# Side-chain edits in a minibinder against Pseudomonas TonB

A phenylalanine on a strand of Pseudomonas TonB marked the binding site, lying between a loop and a helix of the 84-residue starting minibinder. All structures and effects on binding described here were predicted, and none was measured.

Target sequence: MLAHLQKYKKYPPGAQRSGKEGMNRLRFVVDGEGNVLSYELEGRSGNADLDRATLEMIRKAQPLPKPPADLLKNGSVELVAPFVYNIDKRRR

Starting binder: SDEDDDYIEITIDIDKMWEQMKPELEEKLRELRRRGLLTEEAEEEVKQELLARALREQIMRQWYRALPRKLRKERRRELREASQ

Co-folded model of the target and the binder:
Amino acid sequence: MLAHLQKYKKYPPGAQRSGKEGMNRLRFVVDGEGNVLSYELEGRSGNADLDRATLEMIRKAQPLPKPPADLLKNGSVELVAPFVYNIDKRRR
Amino acid sequence: SDEDDDYIEITIDIDKMWEQMKPELEEKLRELRRRGLLTEEAEEEVKQELLARALREQIMRQWYRALPRKLRKERRRELREASQ
């Protein structure tokens, strides 16, 4: 009970994902309509929560903003994106 | 292995995304509480939805920042291949 409430108890203190730092790298391919044709973690953070968060974000963000046509090669563009979870542990 | 892959590198700063979405998150959770619909699952869904929108906004900015960089890499590759 308390652990459940503690996770969701206070609005502003929970706004950041505090206490979790790390970086993973997502490789993904986007077509001209903003659909993500494929995605995979190229580099894991060593923290399964952060890795899951990255995969969920890209999945839920579809369709992405359409890439400018000049970025497309054979109808798609490939991205590599470090997702940086820089939450300051000293945080007040 | 390939130093000159045809990809675009962008950095997604989660802390910055969080700061951008925080006021709207607070408003949406307050509304859910007022309607008696605030649950652990509802809160997580709202957070994920707002993070997805913030991600789309960062990607939109990065499309136009990355274009000149990609074109320079392609031009250099073409020049190297032509001079083999």

The binder's strand paired with target Glu78 and Val80, and backbone hydrogen bonds continued past the phenylalanine, Phe83, to target Val84. Its second helix lay along the target from Met57 to Leu71. Each design was made from the baseline, the best binder so far. Edited residues always belong to the binder.

## Glu40 to Arg

The binder bearing Glu40 to Arg was predicted to engage the target about as tightly as the starting design. Neither side chain made steady target contact, which probably explains why reversing the charge mattered little. The baseline stood.

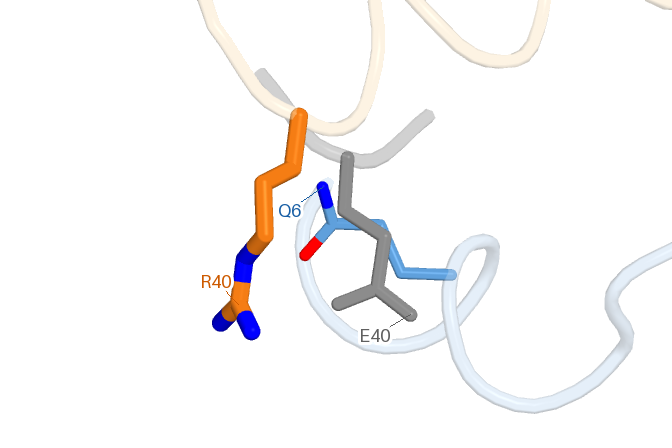
Glu40 to Arg near target Gln6, old binder overlaid on the new pose, with the old side chain gray, the new orange and target residues blue. Each close-up shows one of several predicted models, with close polar atoms joined by dashes; a bond that most other predictions lack is treated as absent in the text.

## Trp63 to Phe

Trp63 to Phe made for a better predicted binder and was kept. In the second helix, the tryptophan had hydrogen-bonded to the backbone of target Pro65. Phenylalanine lost that bond and the packing against target Val30, Pro65 and Val77, but retained Lys66, Pro67, Pro68, Leu71 and Leu79. Binder Ile8 also reached target Leu79. The smaller ring may have settled more easily into this proline-rich, largely nonpolar surface.

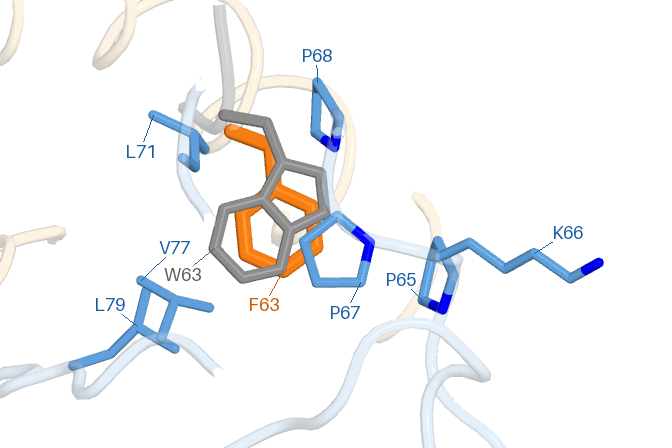
Trp63 to Phe with target Pro65 to Pro68, Leu71, Val77 and Leu79.

## Gln48 to Tyr and Ala52 to Met

When Gln48 to Tyr and Ala52 to Met were modeled, the complex was essentially unaffected. Gln48 had only grazed target Lys60, whereas tyrosine packed against Lys10 and Lys60. Met52 added target Met57 and Lys60 to alanine's contact with Ala61. However, binder Leu55 lost target Ile58 and Ala61, perhaps offsetting these gains. Neither edit was kept.

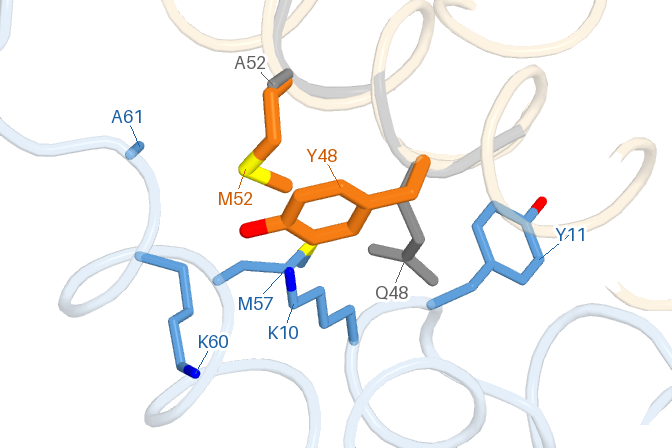
Gln48 to Tyr and Ala52 to Met with target Lys10, Tyr11, Met57, Lys60 and Ala61, old binder overlaid on the new pose.

## Ile10 to Phe

With Ile10 to Phe, the binder was expected to engage the target more tightly, and it became the baseline. This strand position kept its backbone bond to target Val80 and its packing against Leu79 and Ala81. Elsewhere, binder Ile59 gained target Phe28, and binder Phe63 reached target Pro65 and Val77. The larger ring plausibly improved the hydrophobic fit where strand and helix met the target.

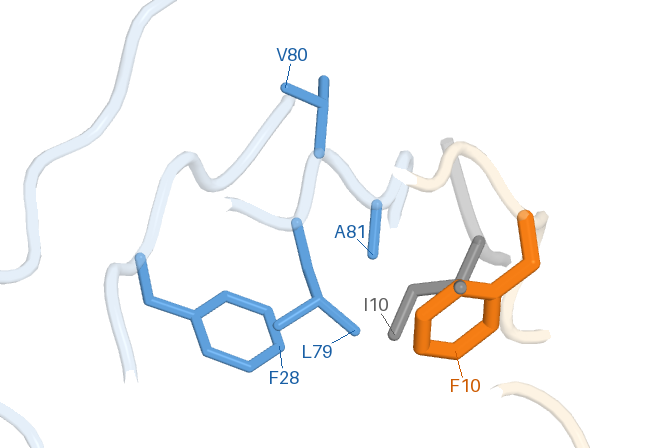
Ile10 to Phe with target Phe28, Leu79, Val80 and Ala81.

## Ala66 to Asp

Ala66 to Asp gave a worse predicted binder and was dropped. Alanine had brushed target Leu71, while aspartate made no steady contact. Binder Ile59 lost target Phe28 and binder Phe63 lost target Val77, although other contacts formed. Aspartate favors helices less than alanine does and may have unsettled this stretch of the second helix.

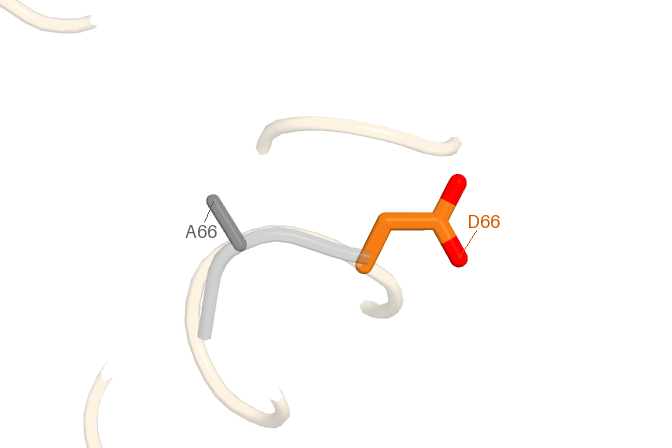
Ala66 to Asp, old binder overlaid on the new pose, with no target residue close enough to draw.

## Thr11 to Tyr

Modeling Thr11 to Tyr destabilized the complex, so threonine stayed. Just beyond the binder's strand, threonine had lightly touched target Pro82 and Val84, whereas tyrosine packed against Pro82. These contacts did not explain the decline.

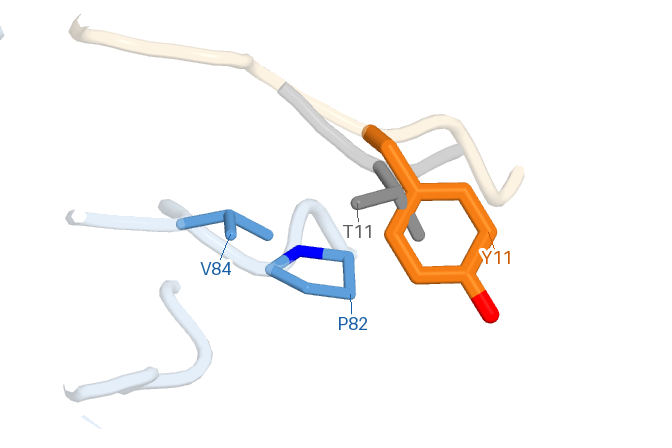
Thr11 to Tyr with target Pro82 and Val84.

## Thr11 to Phe, Ile14 to Trp, Lys47 to Glu and Ile59 to Trp

The binder bearing these edits was predicted to engage the target far less tightly and was discarded. It could not be placed reliably on the target. In the baseline, Thr11 and Lys47 had been marginal, but Ile14 had packed against target Tyr11, Met57, Val84 and Tyr85, and Ile59 against target Phe28 and Leu64. Tryptophan may have overfilled either site, although no single edit could be blamed.

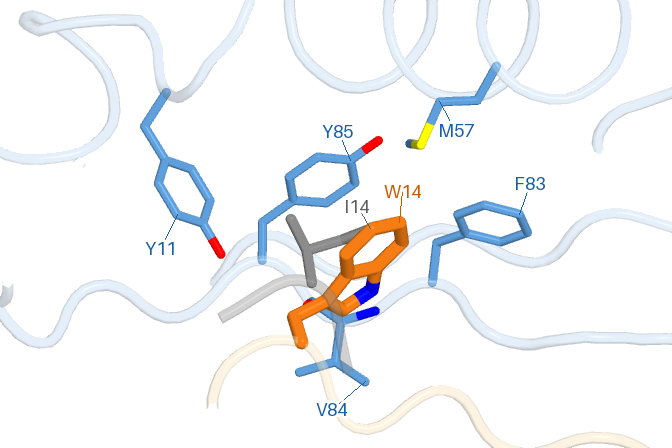
Ile14 to Trp, overlaid on the earlier pose, with target Tyr11, Met57, Phe83, Val84 and Tyr85.

## Ile14 to Val

Ile14 to Val left predicted binding about unchanged and was not adopted. In the first helix, valine traded target Tyr11 for Phe83 while keeping Met57, Val84, Tyr85 and the backbone bond to Val84. A smaller beta-branched side chain apparently served equally well.

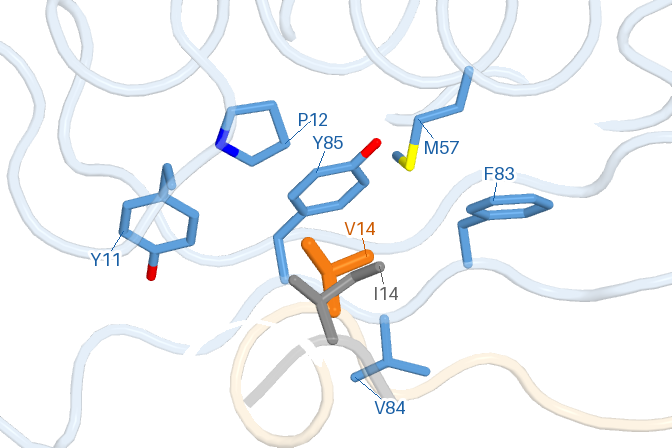
Ile14 to Val with target Tyr11, Pro12, Met57, Phe83, Val84 and Tyr85.

## Glu40 to Arg on the updated baseline

When Glu40 to Arg was modeled again, the complex was essentially unaffected. Position 40 still lacked steady target contact, and a new contact between binder Asp15 and target Lys89 brought no evident benefit. Glutamate stayed.

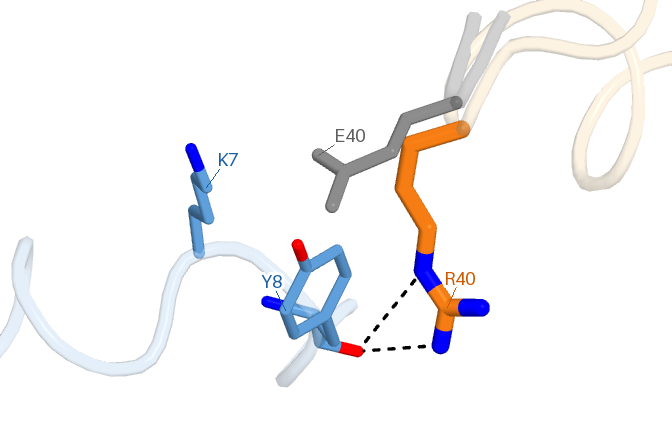
Glu40 to Arg with target Lys7 and Tyr8.

## Leu55 to Asn and Leu67 to Met

With Leu55 to Asn and Leu67 to Met, predicted binding was far weaker, and the pair was dropped. No reliable binding arrangement emerged. Leu55 had packed against target Met57, Ile58 and Ala61, and Leu67 against target Pro68, Asp70 and Leu71. Burying a polar amide at position 55 seemed the likelier cause, but neither edit was tested alone.

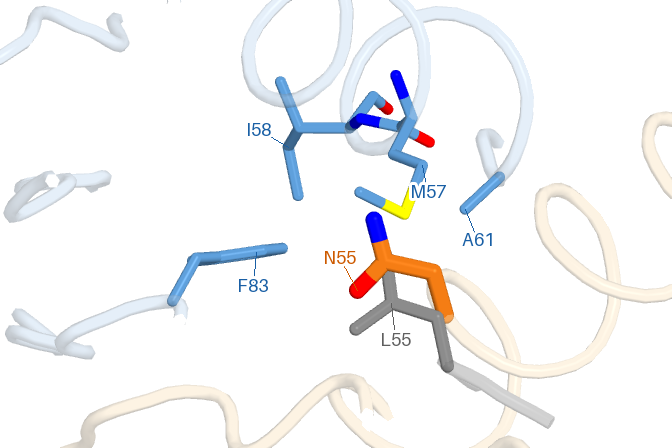
Leu55 to Asn, overlaid on the earlier pose, with target Met57, Ile58, Ala61 and Phe83.

## Ile8 to Met, Phe10 to Ile, Ile14 to Leu and Ala66 to Gly

These edits made for a worse predicted binder and were discarded. Met8 exchanged target Val77 and Leu79 for Leu71, Ile10 lost target Leu79, and Gly66 lost alanine's slight contact with target Leu71. Leu14 lacked the backbone bond to target Val84. The binder shifted, and its Ile12 lost backbone bonds to target Pro82 and Val84. Frayed backbone pairing probably contributed, though the responsible edits were not isolated.

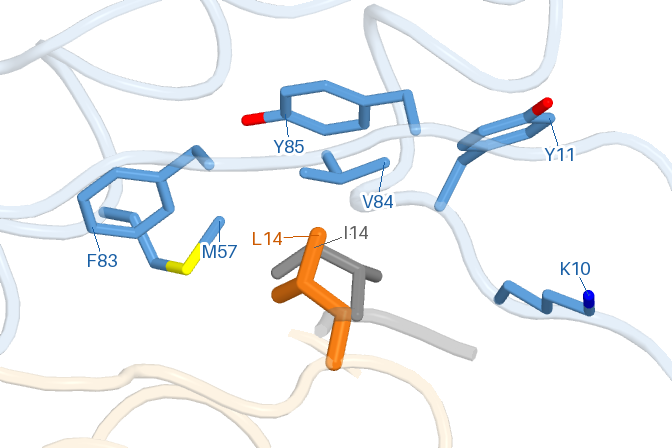
Ile14 to Leu with target Lys10, Tyr11, Met57, Phe83, Val84 and Tyr85.

## Ile14 to Val and Asp15 to Gly

Modeling Ile14 to Val with Asp15 to Gly left the complex about as stable, and the baseline stood. Valine behaved as before. Aspartate had packed against target Asn86, whereas glycine only skimmed Val84 and Asn86, suggesting that this side chain contributed little.

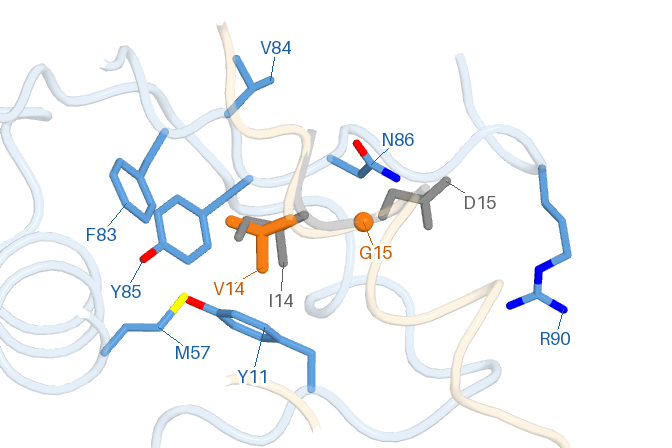
Ile14 to Val and Asp15 to Gly with target Tyr11, Met57, Phe83 to Asn86 and Arg90.

## Ile12 to Val and Leu25 to Phe

The binder bearing Ile12 to Val and Leu25 to Phe was predicted to engage the target more tightly, and both edits were kept. Valine preserved the backbone bonds to target Pro82 and Val84 and the packing against Phe83. Position 25, in the first helix, made no steady target contact before or after. Binder Phe10 gained target Phe28, and binder Ala52 gained target Lys60. Either edit might have subtly reseated the binder.

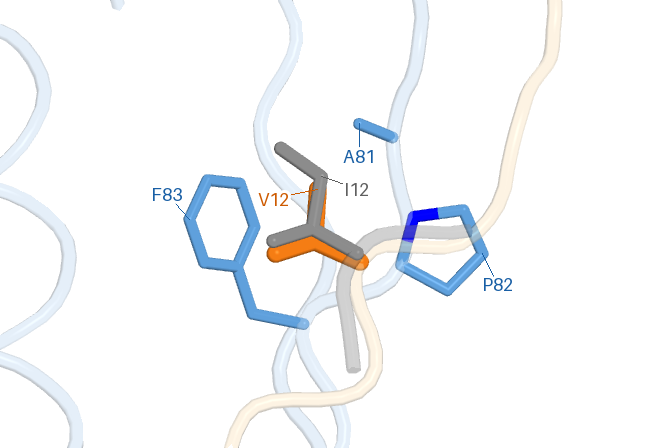
Ile12 to Val with target Ala81, Pro82 and Phe83.

## Asp15 to Gly, Trp18 to Leu, Lys47 to Glu and Gln48 to Met

These edits made for a better predicted binder and were all carried forward. Met48 packed against target Ala53, Glu56, Met57 and Lys60, where glutamine had only grazed Glu56 and Lys60. Leu18 reached target Ile87, while tryptophan had lacked steady contact. Gly15 gave up hydrogen bonds to the backbone of target Asn86 and Ile87, and Glu47 newly brushed target Tyr11 and Pro12. Added nonpolar packing may have outweighed the lost bonds, but individual contributions remained unresolved.

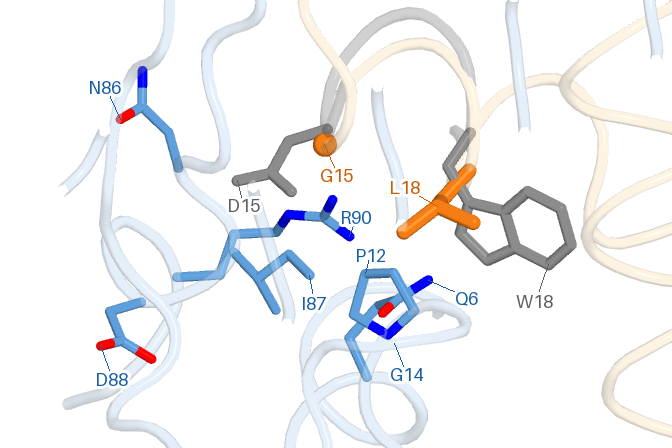
Asp15 to Gly and Trp18 to Leu with target Gln6, Pro12, Gly14, Asn86 to Asp88 and Arg90.

## Thr11 to Leu and Glu49 to Gln

When Thr11 to Leu and Glu49 to Gln were modeled, the complex was essentially unaffected. Leucine packed against target Pro82 and Val84, which threonine had merely grazed, and position 49 stayed clear of the target. A salt bridge also formed between binder Asp6 and target Lys73, without evident benefit. Neither edit was kept.

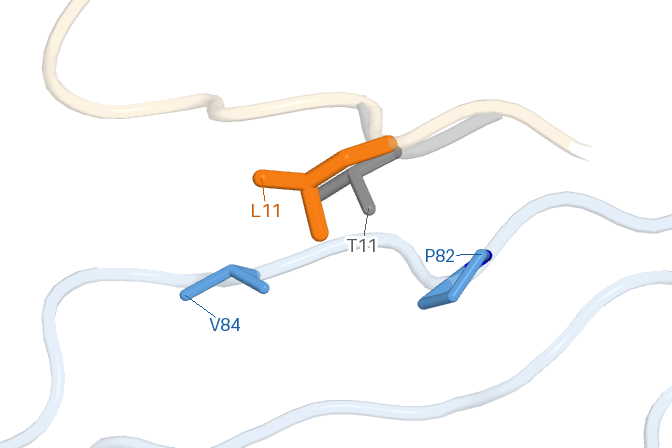
Thr11 to Leu with target Pro82 and Val84.

## Thr11 to Glu and Met21 to Ile

With Thr11 to Glu and Met21 to Ile, the binder was expected to engage the target about as tightly as the baseline, which was retained. Glutamate packed against target Val84, position 21 remained without steady contact, and the Asp6 salt bridge reappeared. Position 11 thus seemed to tolerate both charged and aliphatic side chains.

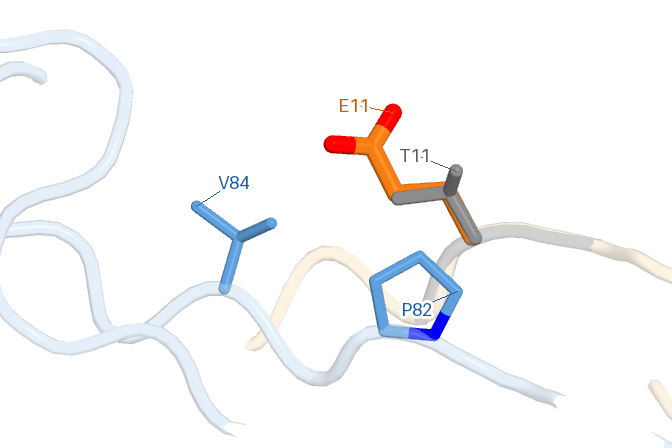
Thr11 to Glu with target Pro82 and Val84.

## Final design and the target's preferences

The best design carried Phe10, Val12, Gly15, Leu18, Phe25, Glu47, Met48 and Phe63. It was predicted to bind far better than the starting design, with a confidently modeled interface.

Final binder: SDEDDDYIEFTVDIGKMLEQMKPEFEEKLRELRRRGLLTEEAEEEVEMELLARALREQIMRQFYRALPRKLRKERRRELREASQ

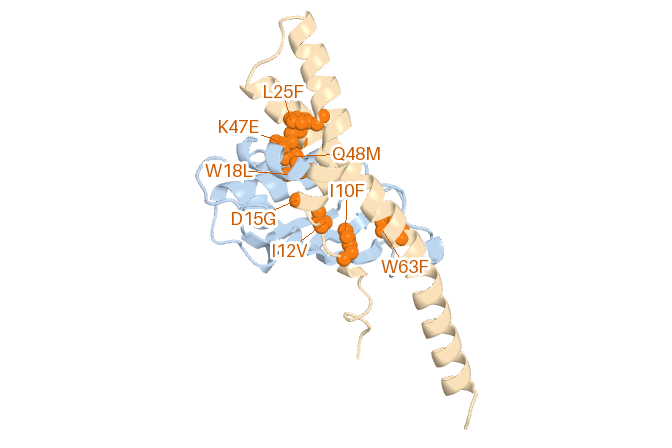
The final complex, with the target pale blue, the binder pale orange and side chains differing from the start as orange spheres.

The predictions favored continuous backbone pairing of binder positions 8, 10, 12 and 14 along target Glu78 to Val84, reinforced by nonpolar side chains. The clearest preferences were for phenylalanine at binder position 10, against target Phe28, Leu79 and Ala81, and at 63, against the target's proline-rich loop. Isoleucine or valine suited binder positions 12 and 14.

The best design also retained aliphatic side chains at binder positions 55, 59 and 67. Its Leu18 and Met48 extended the packing to target Ile87 and the helix around target Met57, though they were supported only as part of a group. Binder Glu9 kept an untested salt bridge to target Arg25.

The predictions argued against tyrosine at binder position 11 and aspartate at 66. With less certainty, they disfavored tryptophan at 14 or 59, asparagine at 55, and edits that broke the backbone pairing. Extra contacts at position 11 and charge reversal at 40 offered no predicted gain.